Reading a Nanobody Interface, One Substitution at a Time

The target is a predicted transcriptional regulator, or perhaps one domain of it. The binder is a nanobody of 119 residues, a single antibody domain that reaches its target mainly through three loops, CDR1, CDR2 and CDR3. Both chains are numbered sequentially from their first residue, so the nanobody's numbers do not follow an antibody scheme.

Target sequence: MSSRKIKNVDLFNDALISERRKQTILTSALLENLANIIIARALCVKESVELLRQESDKIQNQINQ

Starting nanobody sequence: QVKLQESGGGLVQPGGSLRLSCASSVPLDGSIVLGWYRQAPGKQRELVAGIYPSGRTIYADSVKGRFTISRDDAKNTVFLQMNSLTTEDTAVYYCNALVIRGYSGDDYWGQGTQVTVSS

Structure prediction before any mutation:
């Protein structure tokens, strides 16, 4: 019983760490892509702010998906 | 499915150099974040170096200035140049590809290659 419960806690923690790593990389990659869009399209400050806010809205829409 | 195969590991003396390669079964494109990870006995797997589709790189503090990640998309290969090696660099090194799909992604891992730094 206790040995099996200890293993299950370790497996859950390993899965949580793995998912946290993946989400961290995905978030970082998103920011890199936005930076590249800003540079490639020569966006001004106003356009860059709008891009960031549109992306924030898209991410929040994932909550109900 | 993406298959990754590492090579270039081996035994090296402290202060030496090794170059790891990781061949991908699919083209490396703008949707893939590539990385090298390592795991020493009794330790958790840790990020060593990563490279974004843009070409920007990241490094663990312990390897900055000594290791260089690069990619050659024409060869479907990612590399890790490791210089000034110490015994603390002894580990199994794994190649990882995170294939981005919208706001999600799929992880693919190689089998690993052993790097041993020993006198």
């Amino acid at each position: 019983m206790s040995s099996r419960k200890i293993k299950n806690v370790d497996l859950f923690n390993d899965a949580l760490i793995s998912e946290r790593r993946k989400q961290t990389i995905l978030t970082s990659a998103l920011l890199e892509n936005l930076a590249n869009i800003i540079i490639a399209r020569a966006l001004c400050v106003k356009e860059s702010v709008e891009l960031l806010r549109q992306e924030s809205d898209k991410i929040q829409n994932q909550i109900n998906q | 499915q993406v298959k990754l195969q590492e090579s270039g590991g081996g035994l090296v003396q402290p202060g030496g150099s090794l170059r790891l390669s990781c061949a991908s079964s699919v083209p490396l494109d703008g949707s893939i974040v590539l990385g090298w990870y390592r795991q020493a006995p009794g330790k958790q797997r840790e990020l060593v170096a990563g490279i974004y589709p843009s070409g920007r790189t990241i490094y663990a503090d312990s390897v900055k200035g000594r290791f260089t990640i690069s990619r050659d998309d024409a060869k479907n290969t990612v590399f890790l140049q490791m210089n000034s090696l110490t015994t603390e660099d002894t580990a199994v090194y794994y190649c990882n590809a995170l294939v981005i799909r919208g706001y999600s992604g799929d992880d693919y891992w190689g089998q690993g290659t052993q790097v041993t730094v020993s006198s």

The binding site lies on helices of the target, in one stretch from about D14 to N36 and another from E55 to Q62. It mixes oily residues, such as I25, L26, L30 and I59, with charged ones, such as R21, K22, E32 and E55.

The starting nanobody sits across this surface with all three loops. From CDR1, V33 rests on the target's I25. From CDR2, Y52 covers S28, A29 and E32 and hydrogen-bonds to S28, while S54 hydrogen-bonds to E32 and R56 forms a salt bridge with it. CDR3 contributes most. Its L98 lies against K22, I25 and L26, and its I100 against L26. Y103 covers L30, E55, K58, I59 and Q62 and hydrogen-bonds to E55. The backbone of G105 hydrogen-bonds to K22, and D107 pairs with R21. Framework residue Y37 also meets R21.

Each candidate below changes the current lead, meaning the best design so far. Structures and outcomes alike are computed: a model's score of the interface, not a laboratory measurement, settles each comparison.

The first candidate carries the substitutions N96G and Y103F, both in CDR3. Here's my read: probably a large loss in predicted affinity, so the starting design remains the lead. In the lead, N96 only grazes the target's R21, while Y103 has broad contact and a hydrogen bond to E55. The model cannot place this candidate with confidence, so there are no new contacts to compare. Phenylalanine keeps the ring but has no hydroxyl for that hydrogen bond, which may contribute, though the pair cannot be separated.

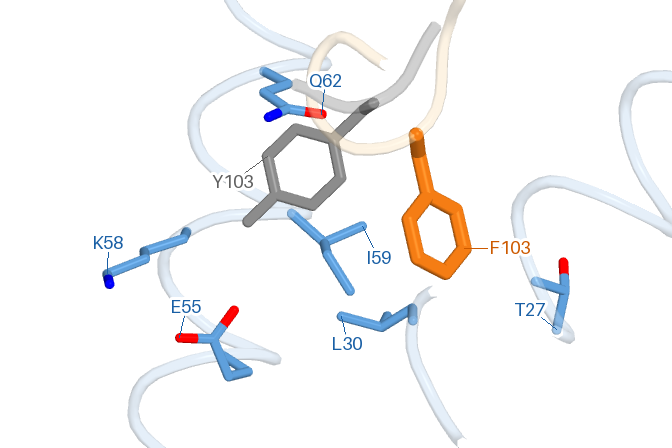
Y103F near the target's L30, E55, K58, I59 and Q62, with the old side chain in gray, the new one in orange and the target's residues in blue. Throughout, dashed lines are the polar contacts of just the one model drawn; the text counts only contacts that most of the models share.

The next candidate combines Y52F in CDR2 with S104D and D107E in CDR3. Of the two, the better predicted binder is the candidate, by a plain margin, and it becomes the current lead. F52 gives up the hydrogen bond to the target's S28 but still rests on S28 and A29. D104 forms a salt bridge with K22, though it also sits near E19, which has the same charge. E107 keeps the salt bridge to R21 and adds contact with K22. The added acid beside K22 plausibly helps, but the three changes arrive together and none can claim the gain.

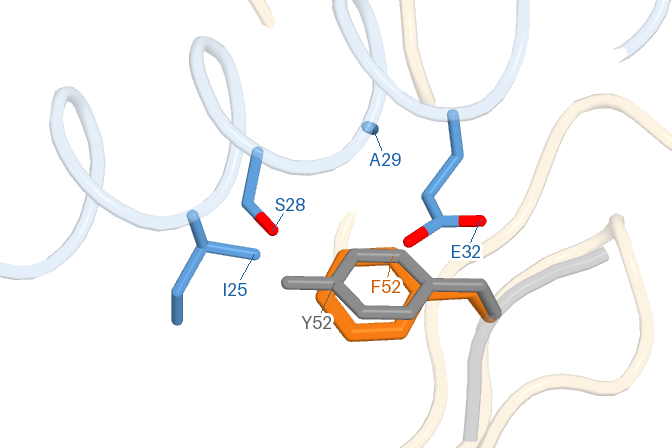
Y52F beside the target's I25, S28, A29 and E32.

S54G, in CDR2, is tried alone. The nanobody bearing it is predicted to stick to the target better than the lead does, again by a plain margin, so glycine is carried forward. The hydrogen bond from S54 to E32 seen in the starting model is already absent from the lead, where S54 merely brushes the target's E32 and N36. G54 brushes only N36. Little contact is given up, but nothing in the contacts accounts for the improvement.

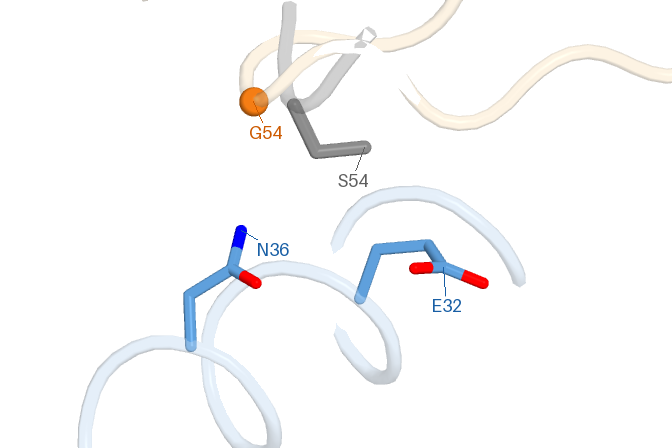
S54G near the target's E32 and N36.

Now F52L in CDR2 is paired with L98V in CDR3. Computed against the current lead, the outcome is negative for binding, a plain loss, and the lead stays. F52 covers the target's S28, A29 and E32, whereas L52 meets only E32. L98 touches K22, I25 and L26, whereas V98 keeps only I25. Neighboring P53 gains contact with A29 and a backbone hydrogen bond to N36, and W109 reaches R21, while D104 loses its hydrogen bond to Q23 and its closeness to E19. Both new side chains are smaller, which probably explains the thinner coverage.

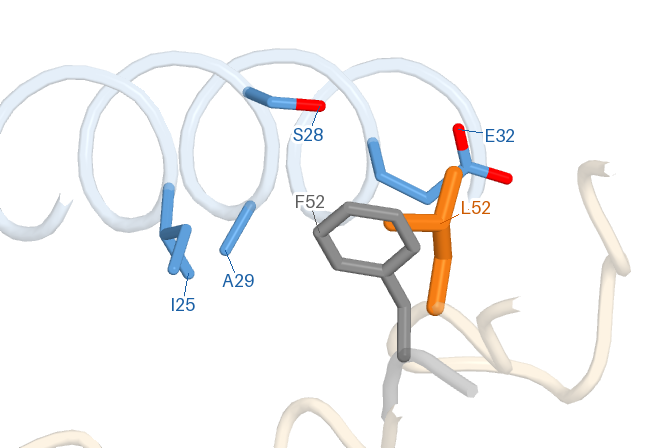
F52L beside the target's I25, S28, A29 and E32.

Y103E is a single substitution in CDR3. Owing to it, the modelled complex weakens greatly, and the lead is unchanged. Y103 lies across the target's L30, E55, K58, I59 and Q62 and hydrogen-bonds to E55. E103 only skims Q23, L26, K58 and Q62. W109 gains contact with R21, but D104 loses its hydrogen bond to Q23. Since nothing else is altered, the loss belongs to this position, and the likely reason is that glutamate has no aromatic ring to cover the same patch.

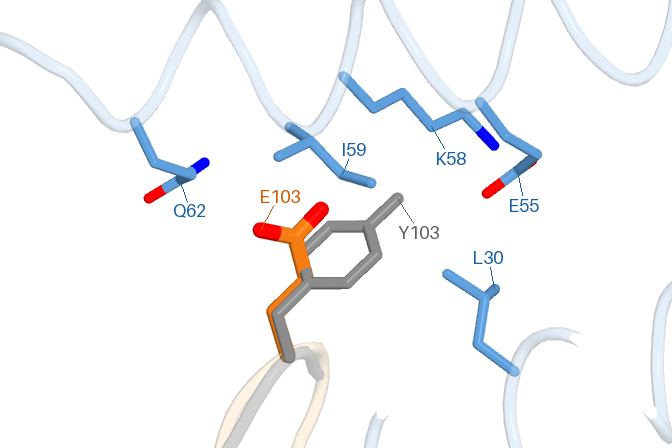
Y103E near the target's L30, E55, K58, I59 and Q62.

Three CDR3 substitutions come together next: L98V, Y103L and G105A. Here's my read: probably a large loss in predicted affinity, with the lead retained. V98 keeps only the target's I25, and L103 keeps only I59 and Q62, without the hydrogen bond to E55. A105 rests on K22, but the backbone hydrogen bond there is gone. I100 gains L26 and E107 gains a hydrogen bond to S18, while Y37 loses its hydrogen bond to R21 and D104 loses its salt bridge to K22, along with its closeness to E19. Leucine's lack of a polar group probably matters at 103, but the shares are unknown.

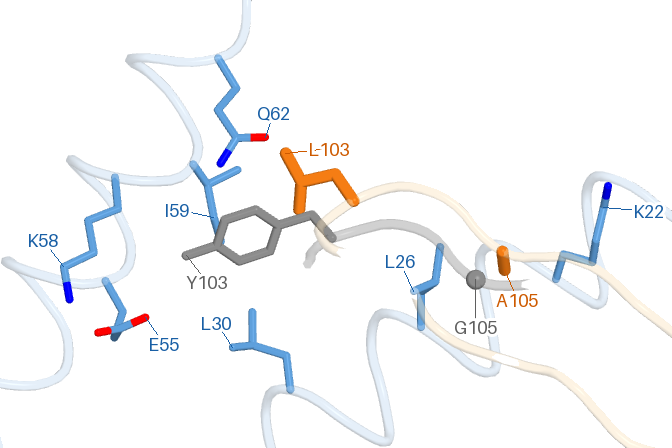
Y103L and G105A near the target's K22, L26, L30, E55, K58, I59 and Q62.

Another candidate has R56E in CDR2 and Y103Q in CDR3. Of the two, the better predicted binder is the current lead, by a large margin. In the lead, R56 pairs with the target's E32, and Y103 has its usual broad contact around E55 and I59. The candidate has no reliably placed interface, so its contacts cannot be read. Reversing the charge at 56 would set two acids against each other, a plausible contributor, but Y103Q is present as well.

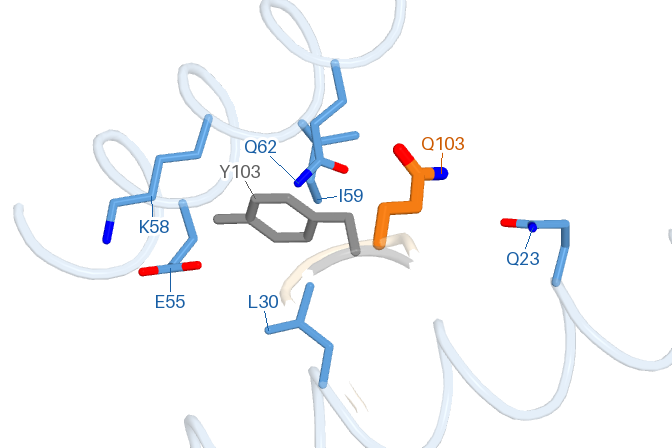
Y103Q near the target's Q23, L30, E55, K58, I59 and Q62.

L28I in CDR1 and I58F in CDR2 are tried as a pair. The nanobody bearing them is predicted to stick to the target better than the lead, by a plain margin, and both are carried forward. Neither position has a steady contact with the target before or after the change. The contacts therefore offer no explanation, and the benefit cannot be assigned to one substitution or the other.

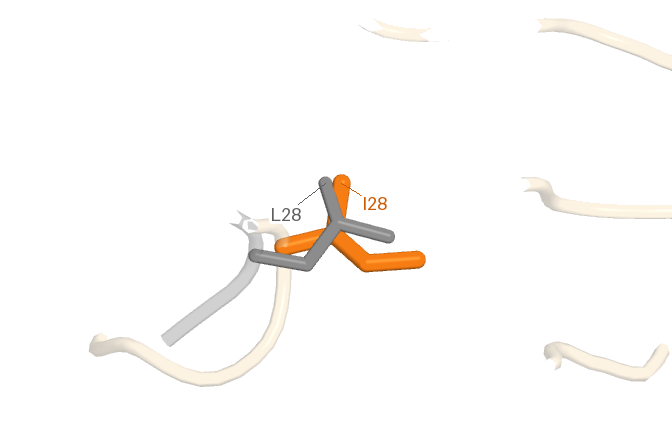
L28I in its surroundings, where no target residue is close enough to be drawn.

The next three substitutions all fall in CDR3: L98I, Y103M and E107L. Computed against the new lead, the outcome is strongly negative for binding, and the lead stands. I98 preserves contact with the target's K22, I25 and L26. M103 keeps only I59 and Q62. L107 grazes S18 and K22 and no longer pairs with R21. Y37 also loses its hydrogen bond to R21, although the backbone of R45 gains one. An uncharged leucine cannot form the salt bridge that E107 makes, a probable part of the loss.

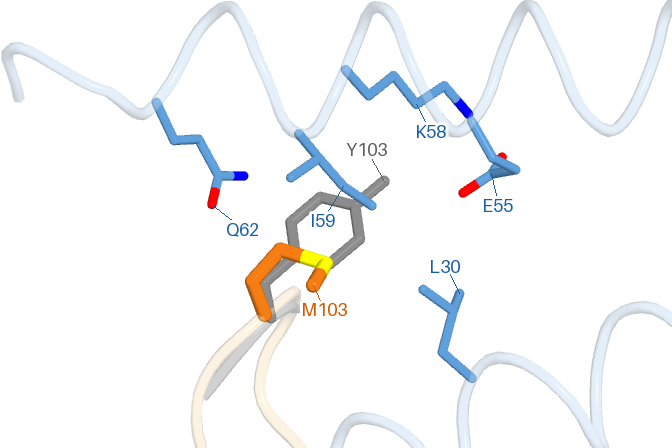
Y103M near the target's L30, E55, K58, I59 and Q62.

L98D, I100M and Y103R, again all in CDR3, form the next candidate. Owing to this combination, the predicted complex weakens greatly, and the lead is kept. In the lead, L98 lies on the target's K22, I25 and L26, I100 lightly touches L26 and A29, and Y103 spans the patch from L30 to Q62. No dependable arrangement emerges for the candidate, so replacement contacts are unavailable. A charged aspartate is a doubtful match for the oily I25 and L26, but the three effects cannot be untangled.

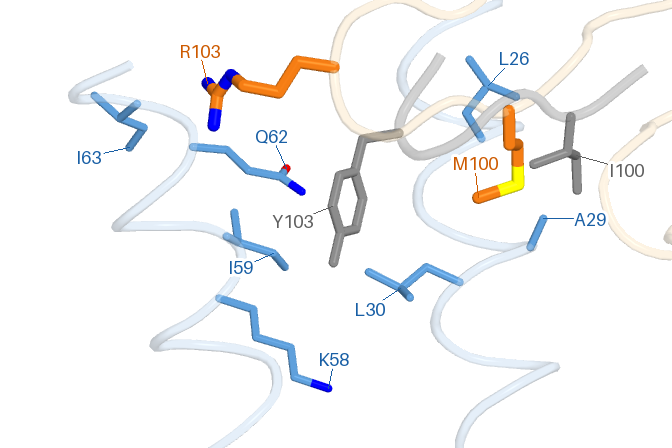
Y103R and I100M near the target's L26, A29, L30, K58, I59, Q62 and I63.

R56Y in CDR2 now joins L98I and Y103Q in CDR3. Here's my read: probably a large loss in predicted affinity, and the lead remains. Y56 still rests on the target's E32 but cannot keep the salt bridge. I98 retains all three of L98's contacts. Q103 touches only Q62, losing L30, E55, K58 and I59. Glutamine lacks an aromatic ring, which probably leaves this patch poorly covered, though the change at 56 may also count.

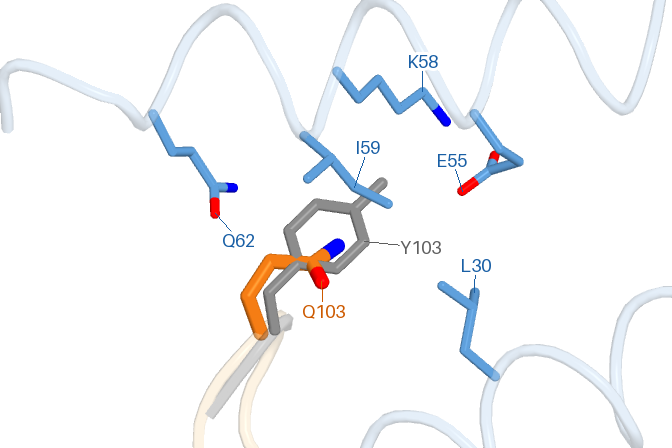
Y103Q near the target's L30, E55, K58, I59 and Q62.

G105I is tested by itself in CDR3. Of the two, the better predicted binder is the current lead, by a plain margin. The backbone of G105 hydrogen-bonds to the target's K22. With I105 that bond disappears, although the new side chain rests on K22 and L26. I100 also gains L26, while L98 loses it, Y103 loses contact with E55, and D104 is no longer close to E19. The added bulk probably disturbs the surrounding fit more than its own contacts repay.

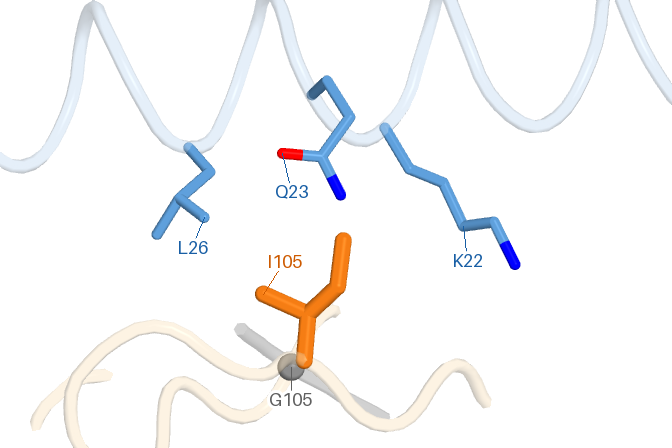
G105I near the target's K22, Q23 and L26.

Y103V and G105E, both in CDR3, come next. The nanobody bearing them is predicted to stick to the target far worse than the lead, which is retained. V103 only skims the target's Q62. E105 forms a salt bridge with K22 and touches L26, but it sits near the like-charged E19, and the backbone hydrogen bond to K22 is lost. I100 gains L26, while D104 gives up its salt bridge to K22, its hydrogen bond to Q23 and its closeness to E19. Valine is probably too small to replace tyrosine's reach, but position 105 changes too.

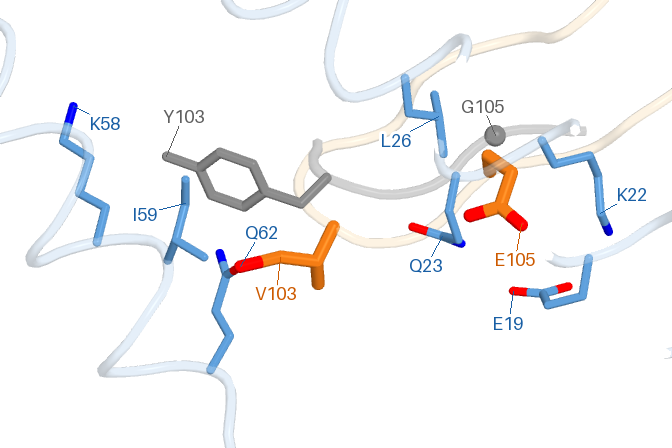
Y103V and G105E near the target's E19, K22, Q23, L26, K58, I59 and Q62.

F52L returns in CDR2, this time with I100V in CDR3. Computed against the current lead, the outcome is strongly negative for binding, and the lead stays. L52 keeps the target's A29 and E32 but loses S28. V100 rests on L26, where I100 only touched L26 and A29 lightly. D104 loses its hydrogen bond to Q23. These are modest changes for so large a predicted drop, and the contacts do not fully explain it.

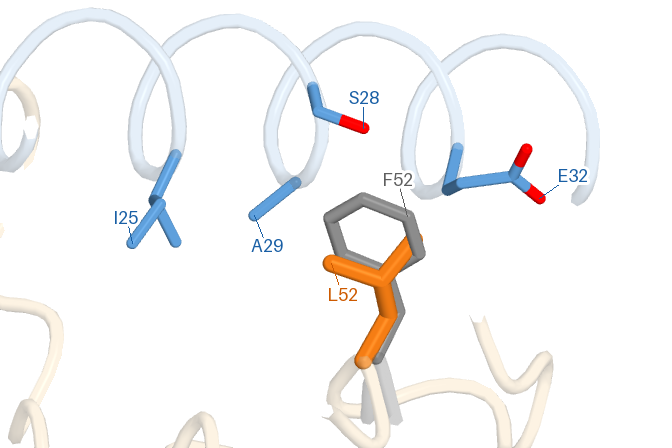
F52L beside the target's I25, S28, A29 and E32.

The next pair is F52Y in CDR2 and Y103H in CDR3. Owing to these substitutions, the modelled complex weakens by a plain amount, and the lead holds. Y52 recovers the hydrogen bond to the target's S28 and keeps contact with S28, A29 and E32. H103 still touches L30, K58, I59 and Q62 and hydrogen-bonds to E55 and Q62, but no longer rests against E55. D104 loses its hydrogen bond to Q23 and its closeness to E19. Histidine's smaller ring may cover slightly less, but the pair cannot be divided.

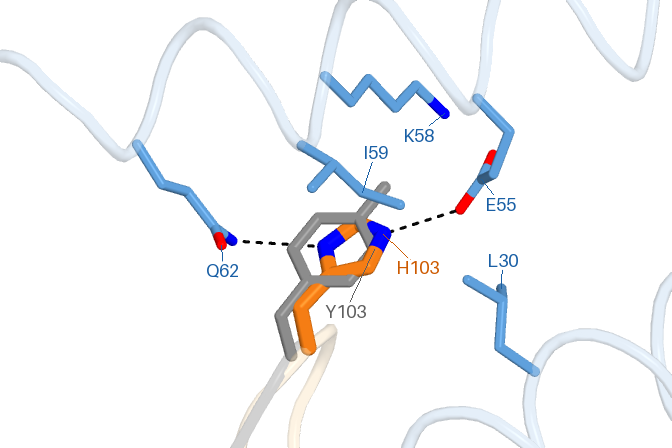
Y103H near the target's L30, E55, K58, I59 and Q62.

G54N in CDR2 accompanies Y103L and D104F in CDR3. Here's my read: probably a large loss in predicted affinity, with no change of lead. N54 gains a hydrogen bond to the target's E32 and contact with N36. L103, however, retains only I59. F104 grazes Q23, L26 and Q62 in place of D104's salt bridge to K22 and hydrogen bond to Q23, though the closeness to E19 also goes. I100 gains L26. Replacing an acid with an uncharged ring removes the charge pairing at K22, one probable cost among several.

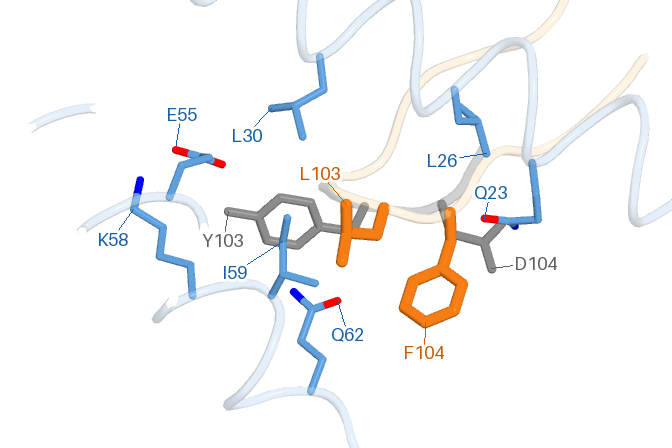
Y103L and D104F near the target's Q23, L26, L30, E55, K58, I59 and Q62.

F52K in CDR2 is combined with Y103D and E107D in CDR3. Of the two, the better predicted binder is the lead, by a large margin. K52 forms a salt bridge with the target's E32 but loses S28 and A29. D103 keeps only a hydrogen bond to Q62. D107 still pairs with R21 but no longer touches K22. P53 gains A29, while D104 loses its hydrogen bond to Q23 and its closeness to E19. Aspartate is probably too short to cover what Y103 covers, although the other changes may add to the loss.

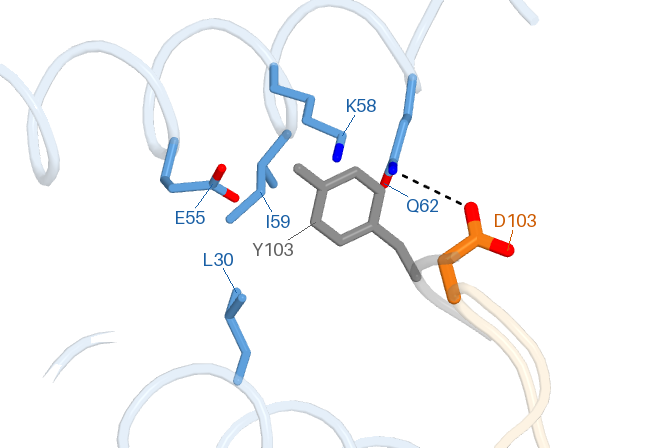
Y103D near the target's L30, E55, K58, I59 and Q62.

V33K in CDR1, G54N in CDR2 and E107L in CDR3 are introduced together. The nanobody bearing them is predicted to stick to the target far worse than the lead, which is unchanged. K33 only brushes the target's I25, S28 and A29, where V33 rests firmly on I25. N54 gains contact and a hydrogen bond with E32. L107 lies on K22 and I25 but gives up the salt bridge to R21. Y37 loses its hydrogen bond to R21, L98 loses K22, and D104 moves out of E19's vicinity. The missing charge at 107 probably contributes, in an unknown share.

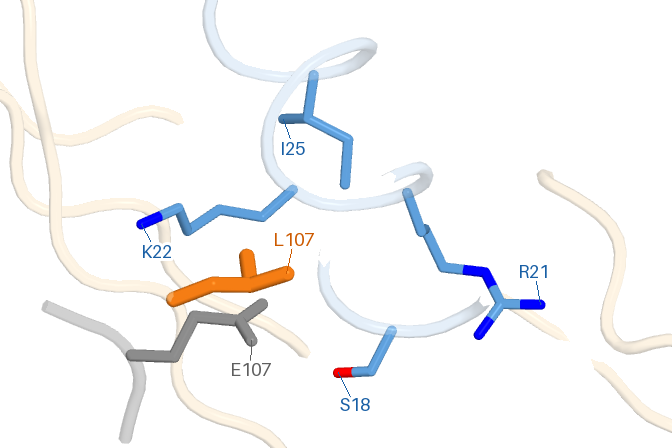
E107L near the target's S18, R21, K22 and I25.

V33Q in CDR1 and F52N in CDR2 make up another candidate. Computed against the current lead, the outcome is strongly negative for binding, and the lead is retained. Q33 still rests on the target's I25, but N52 only brushes E32, losing S28 and A29. I100 gains L26. D104 loses its hydrogen bond to Q23 and its closeness to E19, and E107 loses contact with K22. Asparagine is smaller than phenylalanine and has no ring, which probably explains the lost coverage at 52.

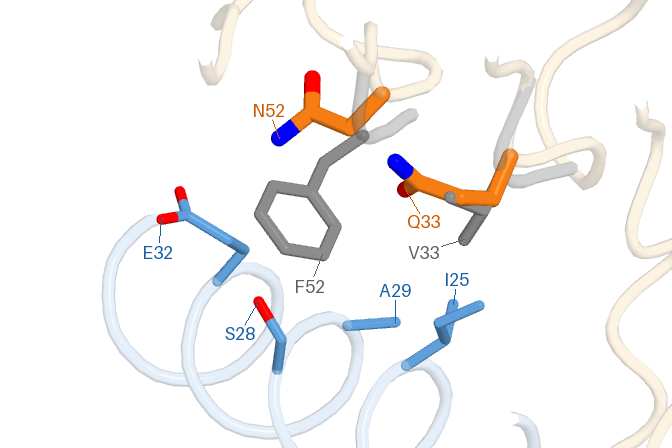
F52N and V33Q near the target's I25, S28, A29 and E32.

With every candidate compared, the overall best is the lead that combines Y52F, S54G, S104D and D107E with L28I and I58F. It is predicted to bind far better than the starting design, and its modelled interface is confident. Whether it binds in reality is unknown.

Final nanobody sequence: QVKLQESGGGLVQPGGSLRLSCASSVPIDGSIVLGWYRQAPGKQRELVAGIFPGGRTFYADSVKGRFTISRDDAKNTVFLQMNSLTTEDTAVYYCNALVIRGYDGDEYWGQGTQVTVSS

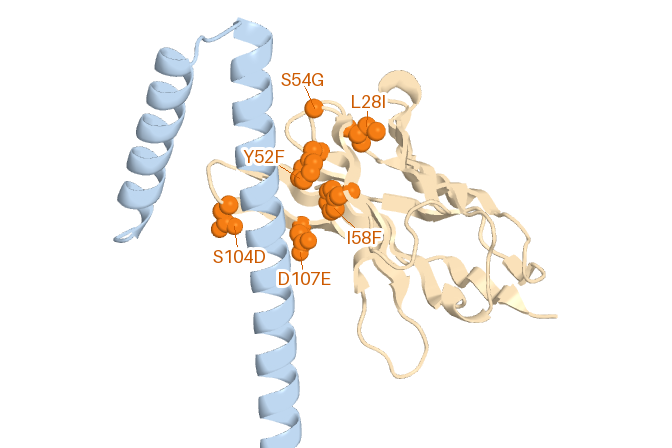
The whole final complex, with the target in pale blue, the nanobody in pale orange and the side chains that differ from the start as orange spheres.

What this target wants, as far as the predictions show, is a broad aromatic anchor flanked by well-placed charges. They favor tyrosine at 103 most consistently, since every replacement tried there accompanies a loss, and Y103E loses heavily on its own. A ring plus a polar group able to reach the target's E55 seems to suit the site. Small, flexible or charged side chains leave much of that patch uncovered.

At 52, the predictions lean toward phenylalanine over the target's S28 and A29. Leucine, lysine and asparagine cover less, and returning to tyrosine also appears in a losing pair, but no change at 52 is tested alone. At 105, glycine is favored: isoleucine loses by itself, and alanine and glutamate also lose the backbone hydrogen bond to K22, in mixed candidates.

Acids at 104 and 107 suit the target's K22 and R21, with glutamate at 107 reaching both. At 56, arginine suits E32. These preferences are reasonable but rest on combined substitutions. An oily residue at 33 and at 98 fits the target's I25, again without isolated proof, and isoleucine at 98 keeps the same contacts as leucine.

Glycine at 54 is favored on its own evidence, while asparagine there appears only in losing combinations despite its new contact with E32. That is a useful caution: an extra hydrogen bond or salt bridge does not guarantee a better predicted binder. The gain from 28 and 58 adds another, because helpful changes can lie away from the interface, where contacts cannot explain them.